Substitutions in a three-helix-face minibinder against bacterial CutA

The target was the bacterial divalent-cation tolerance protein CutA.

Target sequence: MPYVIILVTTSSKEEAEKIGETIVKEKLAASANIIPSIRSFFFWKTKFYDINEALVIFNTRAELWERVKTRITALHSYELPEIIALPIIAGSDKFFNWIEENTLSPSSVSFIPRDKKETGEDRG

Starting design, the first reference: MAEESEEERRLRERRELARRALREFIRENPELVRDLAEAGPDPAFYRVLAAALRKKKGEGLLLDKATFREARREIEEAAAQ

Co-folded model of the target and the binder:
Amino acid sequence: MPYVIILVTTSSKEEAEKIGETIVKEKLAASANIIPSIRSFFFWKTKFYDINEALVIFNTRAELWERVKTRITALHSYELPEIIALPIIAGSDKFFNWIEENTLSPSSVSFIPRDKKETGEDRG
Amino acid sequence: MAEESEEERRLRERRELARRALREFIRENPELVRDLAEAGPDPAFYRVLAAALRKKKGEGLLLDKATFREARREIEEAAAQ
């Protein structure tokens, strides 16, 4: 089963910490690493910006991407947050097993037909 | 009237700080306000606005979805004048 890191940019350290804590406590990611201060360079409308932001990095199973994206979008202060996933091409078996042990099981635990549409609710 | 909890009071004060920062930003930055109003729902809208407000008032203000929705309305209204 493939694994991903998910990068989320926030306007502040406080927001990064709140999102990181919530996602891990909900078992949508196995871990969150907080980078409390990043320096962001970009052009927008032909102007150069140099701003201070924060970053949170999650480790999780690739199949949780849609649920993680939906939950982070709900928590994030921006209506259009930067949330991207990058594949983990290699890692130790013990680390991957640890990710599996610390994230929600797929919906295969309940007998509900798999659908591409997101449900967003606990299937318990 | 129901008494506000200490946490609710802190959040209200932080929201009011954000509103004050927004009013000052709009007054002082007409060119950027036009850029923000023209952008509409643009990912950079939030990054640019958040950075500008925090630069003036620091990390103490509260920026959440409601604050950004209010800010977008006020920016659009100011640019239409």

Every structure here was modelled, and every verdict on binding was read from a computed prediction about the interface, not from an experiment.

The first step combined Pro43Arg, Arg47Asn and Phe68Val. Carrying these three, the binder was predicted to be far weaker than the reference, which stayed unchanged. In the reference, binder Pro43 packed on target Leu80, and Phe68 lay against target Ser77 and Tyr78. Binder Arg47 formed salt bridges with target Glu53 and Glu82 and packed on Phe42, Tyr78 and Glu82. The variant's placement was too uncertain for its new contacts to be read. Losing the positive charge of Arg47 beside two acidic residues may have contributed, but the three substitutions cannot be separated.

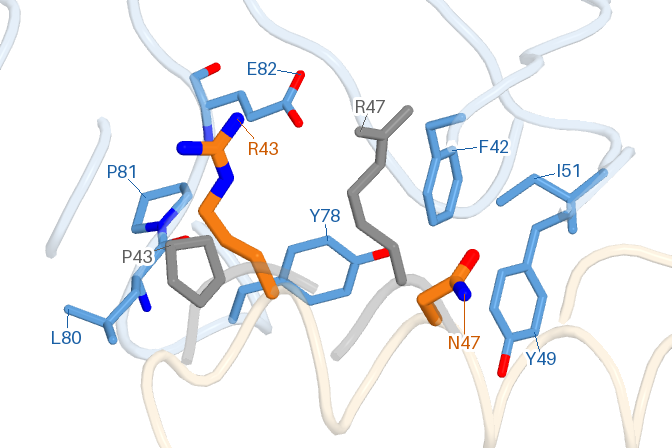
Close-up of Arg47Asn and Pro43Arg, with the variant laid onto the earlier design's pose: old side chains gray, new ones orange, and target residues, including Phe42, Leu80 and Glu82, blue. Dashes in these pictures mark polar contacts in a single prediction; the description keeps to bonds found in a majority of the models.

The second step paired Asp42Ser with Glu59Asp. Our model estimated that the pair improved binding, and both were carried into the reference. Both positions are in loops. Asp42 had hydrogen-bonded to target Trp44 and packed on it, whereas Ser42 only grazed Trp44 and Leu80. Glu59 had brushed target Ser12, and Asp59 made no lasting contact. The contacts therefore shrank while the prediction improved, so they do not explain the gain, and neither substitution can be given the credit alone.

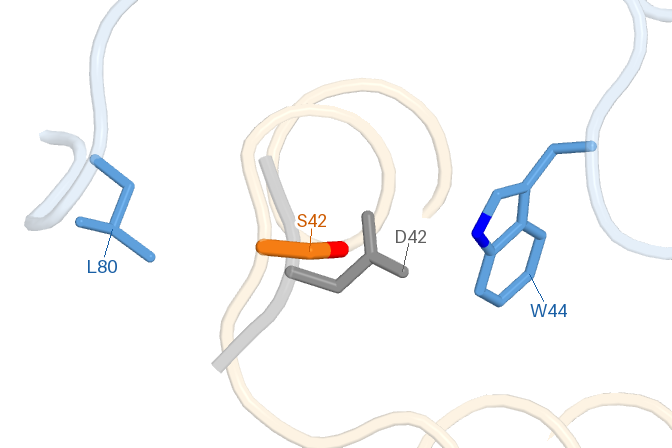
Close-up of Asp42Ser near target residues Trp44 and Leu80.

The third step was Val48Ile alone, on helix 3. As far as binding the target was concerned, it was predicted to be beneficial, and Ile48 joined the reference. Val48 had packed on target Phe42, Trp44 and Tyr49, and Ile48 packed on the same three residues. The likely reason is that the slightly larger apolar side chain offered more surface to these aromatic rings without disturbing the arrangement.

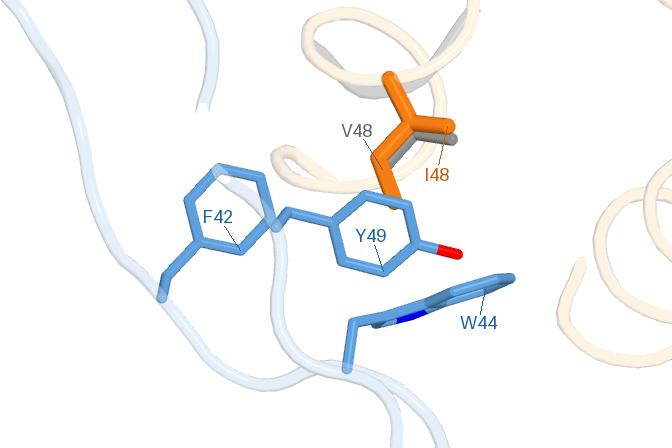
Close-up of Val48Ile with target residues Phe42, Trp44 and Tyr49.

The fourth step brought together Leu36Phe, Lys57Ala and Thr67Ile. With them, the overall complex was predicted to be more tightly bound, and all three were kept in the reference. On helix 2, Leu36 had packed on target Trp44, and Phe36 did the same. Positions 57 and 67 had no steady target contact before or after. An aromatic ring facing Trp44 is a plausible source of the gain, but the other two substitutions could have acted through the binder itself. Elsewhere, Arg47 stopped packing on target Tyr78, and one of the backbone hydrogen bonds from Lys65 moved from Tyr78 to Ala74.

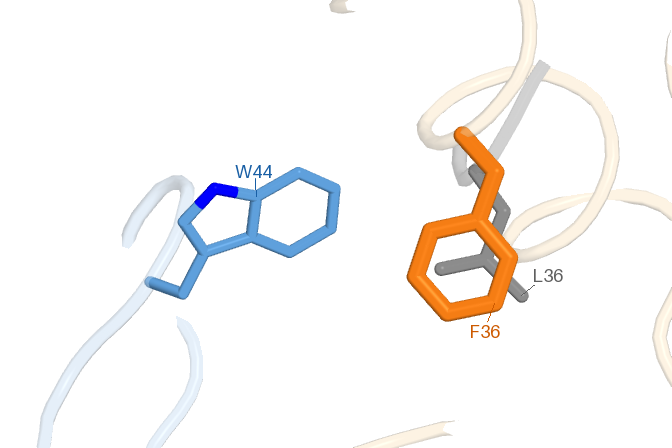
Close-up of Leu36Phe against target residue Trp44.

The fifth step joined Pro41Val and Arg47Tyr. Carrying both, the binder was predicted to be far weaker than the reference, so neither was kept. Val41 packed on target Leu80, which Pro41 had only grazed, but Pro43 lost its own packing there. Arg47 had held salt bridges with target Glu53 and Glu82; Tyr47 kept a hydrogen bond to Glu82 and packed on Phe42 and Tyr78. An uncharged ring cannot replace a salt bridge, which probably hurt, although Pro41Val was present too.

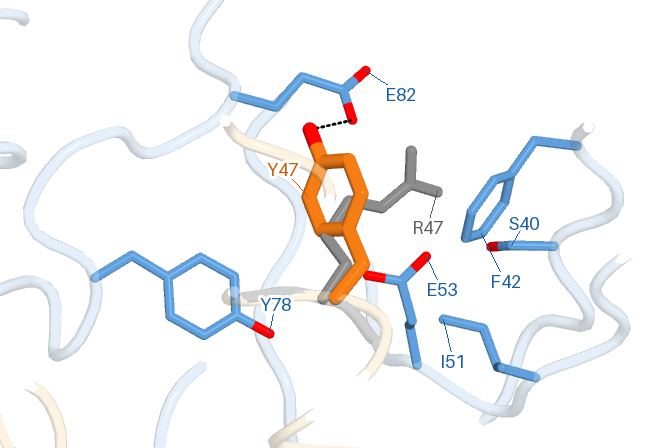
Close-up of Arg47Tyr with target residues including Phe42, Glu53, Tyr78 and Glu82.

The sixth step combined Arg14Ala, Pro43Arg and Tyr46Trp. Our model estimated that the trio greatly diminished binding, and the reference stood. Ala14 lost the salt bridge that Arg14 had made with target Glu14. Arg43 exchanged the packing of Pro43 on target Leu80 for a hydrogen bond to that residue's backbone. Trp46 still packed on target Tyr78 and Glu79 but no longer on Leu80. Loss of a charge pair and of apolar contact with Leu80 would both fit the result, though their shares are unknown.

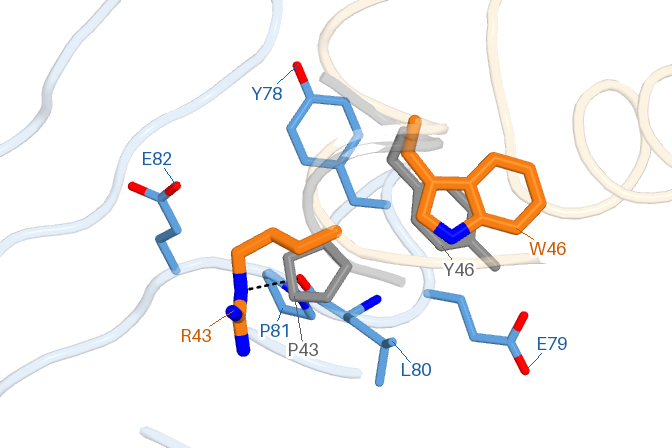
Close-up of Tyr46Trp and Pro43Arg near target residues including Tyr78, Glu79 and Leu80.

The seventh step paired Glu38Gln with Ala51Leu. As far as binding the target was concerned, the pair was predicted to be strongly detrimental, and it was dropped. Glu38 had grazed target Lys45, and Gln38 had no steady contact. Leu51 packed on target Ile51 just as Ala51 had. Nearby on helix 3, however, Ala50 lost its packing on target Tyr78, and Arg54 lost its packing on Ser11 and its hydrogen bond to that residue's backbone. The larger Leu51 may have been too bulky for this spot, but the pairing leaves that unproven.

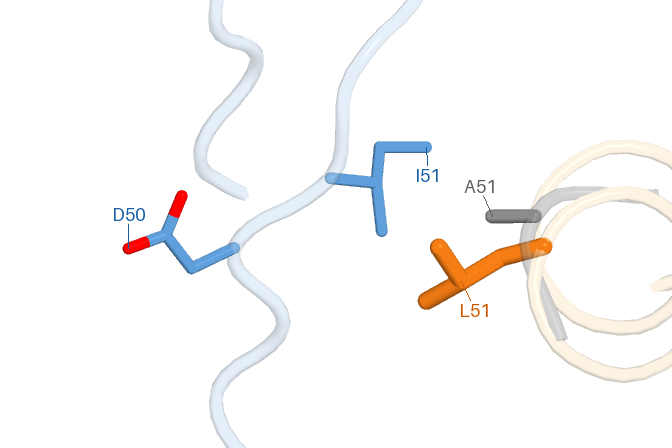
Close-up of Ala51Leu with target residues Asp50 and Ile51.

The eighth step was Lys65Asn alone, on helix 4. With it, the overall complex was predicted to be more loosely bound, and Lys65 was retained. Lys65 had hydrogen-bonded to the backbone of target Thr73, Ala74 and His76 while packing on Ser77 and Glu79. Asn65 packed on Ser77 and hydrogen-bonded only to that residue's backbone. The shorter, uncharged side chain probably could not maintain the same set of contacts. New contacts from Tyr46 to Glu79 and from Arg47 to Glu53 and Tyr78 did not make up the difference.

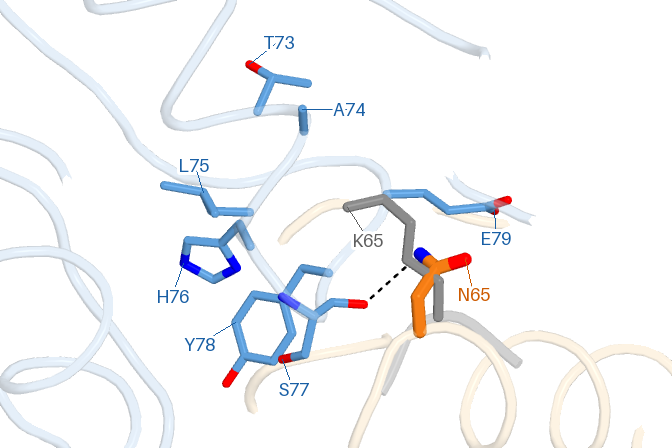
Close-up of Lys65Asn with target residues including Thr73, Ala74, His76 and Ser77.

The ninth step was Arg54Phe alone, on helix 3. Carrying it, the binder was predicted to be about as strong as the reference, which was left as it was. Arg54 had hydrogen-bonded to target Ser11, through both its side chain and its backbone, and had packed on Ser11 and Ser12. Phe54 lost the hydrogen bonds but kept the packing on both serines. That retained packing may have offset the lost polar contacts.

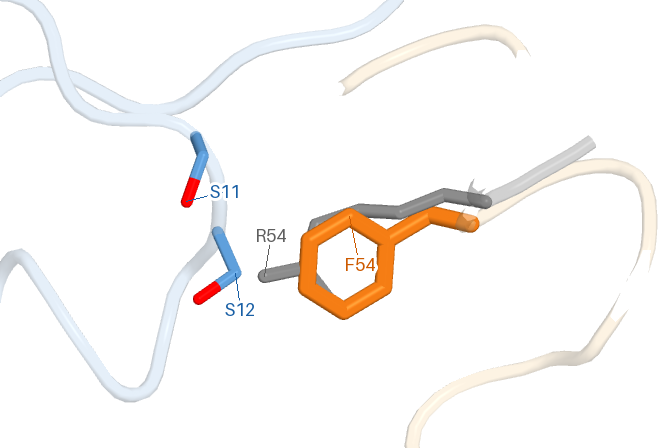
Close-up of Arg54Phe with target residues Ser11 and Ser12.

The tenth step was Glu3Arg alone, in the loop at the start of the binder. Our model estimated that it left binding essentially unchanged, and it was not adopted. Neither Glu3 nor Arg3 had a steady target contact. Even a reversal of charge probably matters little this far from the interface.

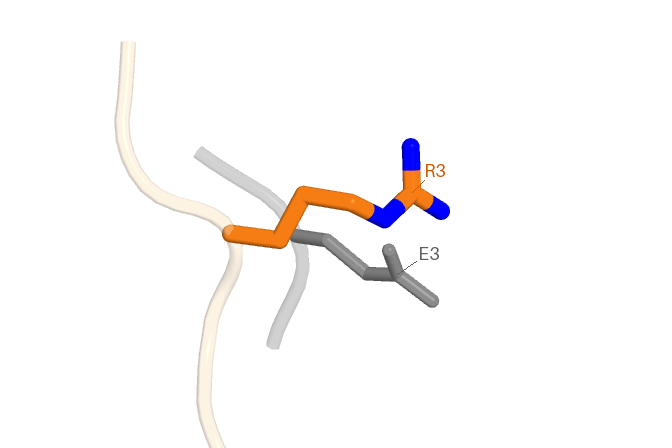
Close-up of Glu3Arg, where no target residue is close enough to be drawn.

The eleventh step combined Tyr46Ile, Arg47His and Lys65Asn. As far as binding the target was concerned, the set was predicted to be strongly detrimental, and the reference was kept. Ile46 packed on target Tyr78 and Glu79 but lost Leu80. His47 hydrogen-bonded to target Glu53 and packed on Thr9, Thr10, Glu53 and Glu82, without the salt bridges of Arg47. Asn65 was left with one hydrogen bond, to the backbone of Leu75. Lys65Asn had already been predicted to weaken binding alone; the loss of Arg47's charge pairs probably added to that, but the effect of Tyr46Ile was not isolated.

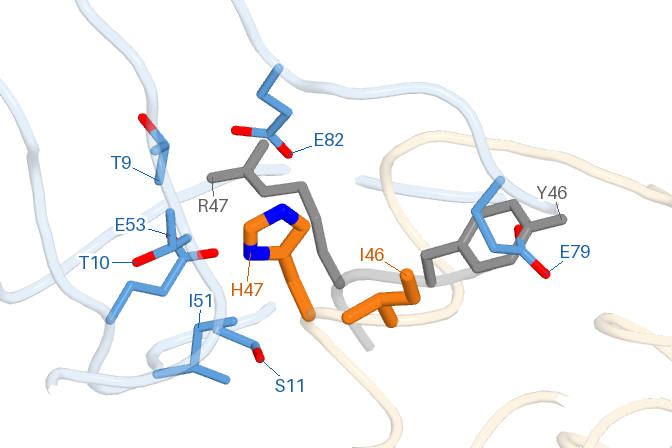
Close-up of Arg47His and Tyr46Ile with target residues including Thr9, Thr10, Glu53 and Glu79.

The twelfth step was Glu31Asp alone, on helix 2. With it, the overall complex was predicted to be about as tightly bound as before, and Glu31 stayed. Glu31 had only grazed target Lys47, and the shorter Asp31 had no steady contact. Because the original contact was so slight, there was probably little to lose.

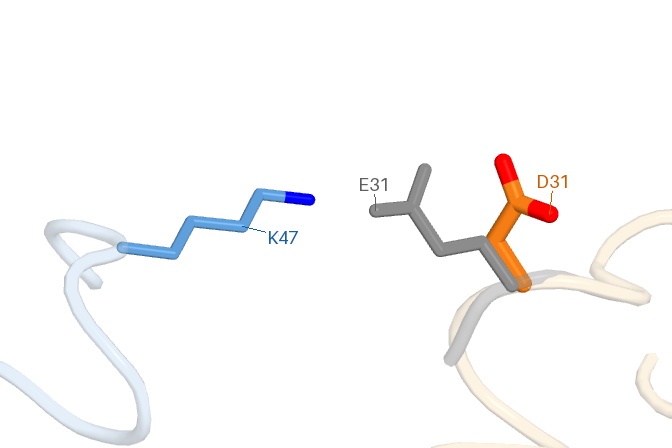
Close-up of Glu31Asp near target residue Lys47.

The thirteenth step was Leu63Ile alone, in the loop before helix 4. Carrying it, the binder was predicted to be weaker than the reference, so Leu63 remained. Leu63 had lightly touched target Ser11 and Ser77, and Ile63 touched only Ser77. Arg54 also lost its packing on Ser11, while Arg47 gained packing on Tyr78. These small shifts do not clearly explain the result.

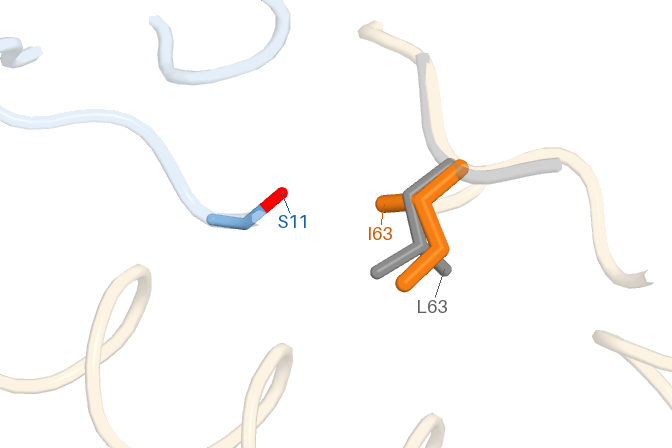
Close-up of Leu63Ile near target residue Ser11.

The fourteenth step combined Glu31Trp, Arg54His and Phe68Leu. Our model estimated that the combination diminished binding, and none of it was carried forward. Trp31 found no steady target contact. His54 packed on target Ser11 but lost Ser12 and the hydrogen bonds of Arg54. Leu68 kept the packing of Phe68 on Ser77 and Tyr78. The salt bridge from Arg14 to target Glu14 also disappeared. The reduced contact at position 54 may have contributed, but no single substitution can be blamed.

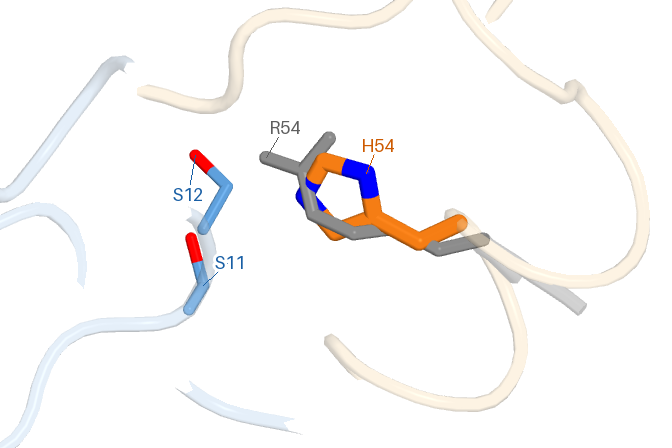
Close-up of Arg54His with target residues Ser11 and Ser12.

The fifteenth step was Tyr46Trp alone, on helix 3. As far as binding the target was concerned, it was predicted to be strongly detrimental, and Tyr46 was retained. Trp46 packed on target Tyr78 and Glu79 but lost the contact with Leu80 that Tyr46 had made. Around target Glu79, Arg69 lost its salt bridge and Lys65 its packing. The larger ring system probably fitted this site less well and disturbed its neighbors.

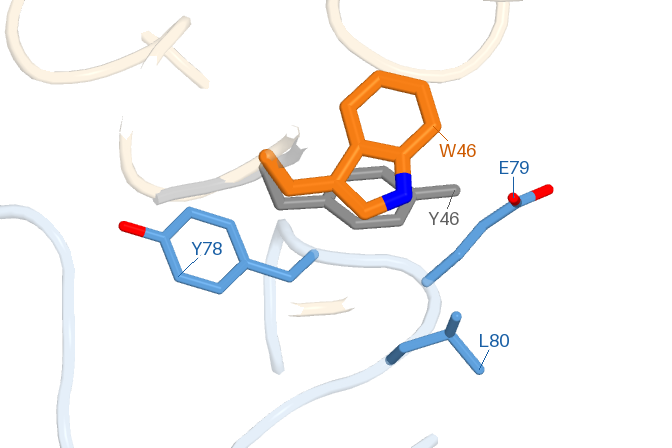
Close-up of Tyr46Trp with target residues Tyr78, Glu79 and Leu80.

The sixteenth step combined Pro41Val, Arg54Ser and Lys65Gln. With them, the overall complex was predicted to be more loosely bound, and the reference was unchanged. Val41 again packed on target Leu80. Ser54 lost every steady target contact, while Gln65 kept its packing on Ser77 and Glu79 but only one backbone hydrogen bond, to His76. Smaller or uncharged replacements on the polar side of the interface may explain the loss, though the three were not separated.

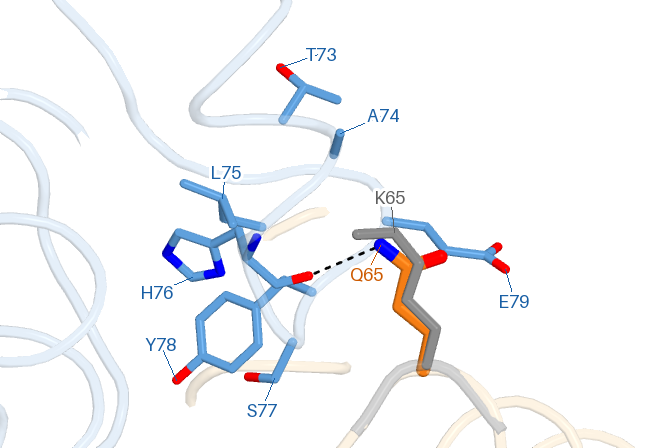
Close-up of Lys65Gln with target residues including Thr73, Ala74, His76 and Glu79.

The seventeenth step combined Phe36Leu, Leu62Asp and Gln81Arg. Carrying them, the binder was predicted to be weaker than the reference, and all three were set aside. Leu36 still packed on target Trp44, as Phe36 had, and positions 62 and 81 had no steady target contact in either version. Losing the aromatic ring beside Trp44 could account for the change, but the added charges at the other two positions might also have mattered.

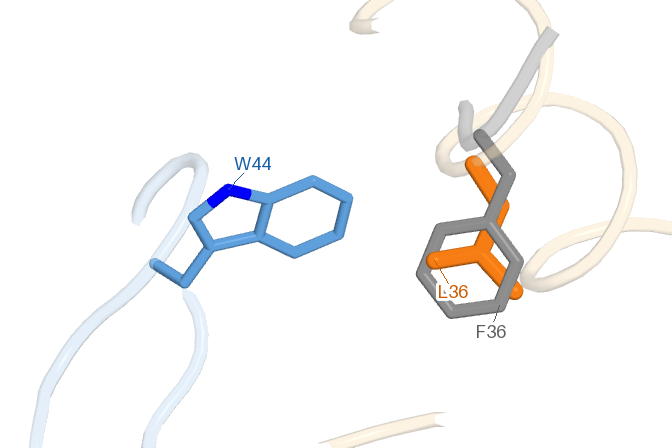
Close-up of Phe36Leu against target residue Trp44.

The best design overall was therefore the reference from the fourth step, carrying Leu36Phe, Asp42Ser, Val48Ile, Lys57Ala, Glu59Asp and Thr67Ile. It was predicted to bind far better than the starting design.

Final design: MAEESEEERRLRERRELARRALREFIRENPELVRDFAEAGPSPAFYRILAAALRKKAGDGLLLDKAIFREARREIEEAAAQ

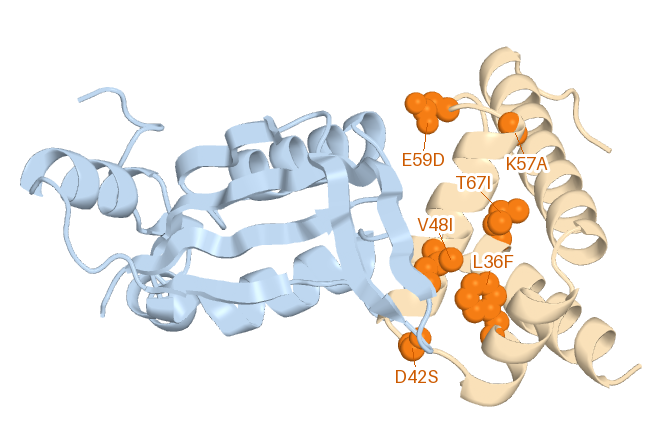
The whole final complex, with the target pale blue, the binder pale orange, and the side chains that differ from the start shown as orange spheres.

Taken together, the predictions favor a binder that sets apolar side chains against target Trp44 and its neighbors. Binder positions 36, 39, 44 and 48 do this work. Ile at 48 has the clearest support, having been tested alone; Phe at 36 is favored more tentatively, since it was changed only alongside others. At position 46, Tyr should be kept for target Tyr78, Glu79 and Leu80: Trp alone was predicted to be much worse.

The polar contacts call for particular side chains. Arg47 faces target Glu53 and Glu82, and Asn, Tyr and His all appeared in much weaker predicted combinations, although none was tested alone. Lys65 suits the exposed backbone around target Thr73 to His76; Asn alone was unfavorable, and Gln fared poorly in company. Arg14 and Arg69 pair with target Glu14 and Glu79, but neither was tested by itself. Position 54 is more tolerant, accepting Phe in place of Arg at no clear predicted cost.

The predictions also advise caution with Arg at 43 and Leu at 51, both seen only in failing combinations, and with Ile at 63, which was unfavorable alone for no clear reason. Positions 3 and 31 tolerated the single changes tried there, so they offer little leverage on binding. The gain that came with Ser42 and Asp59 is a reminder that fewer visible contacts need not mean a weaker prediction.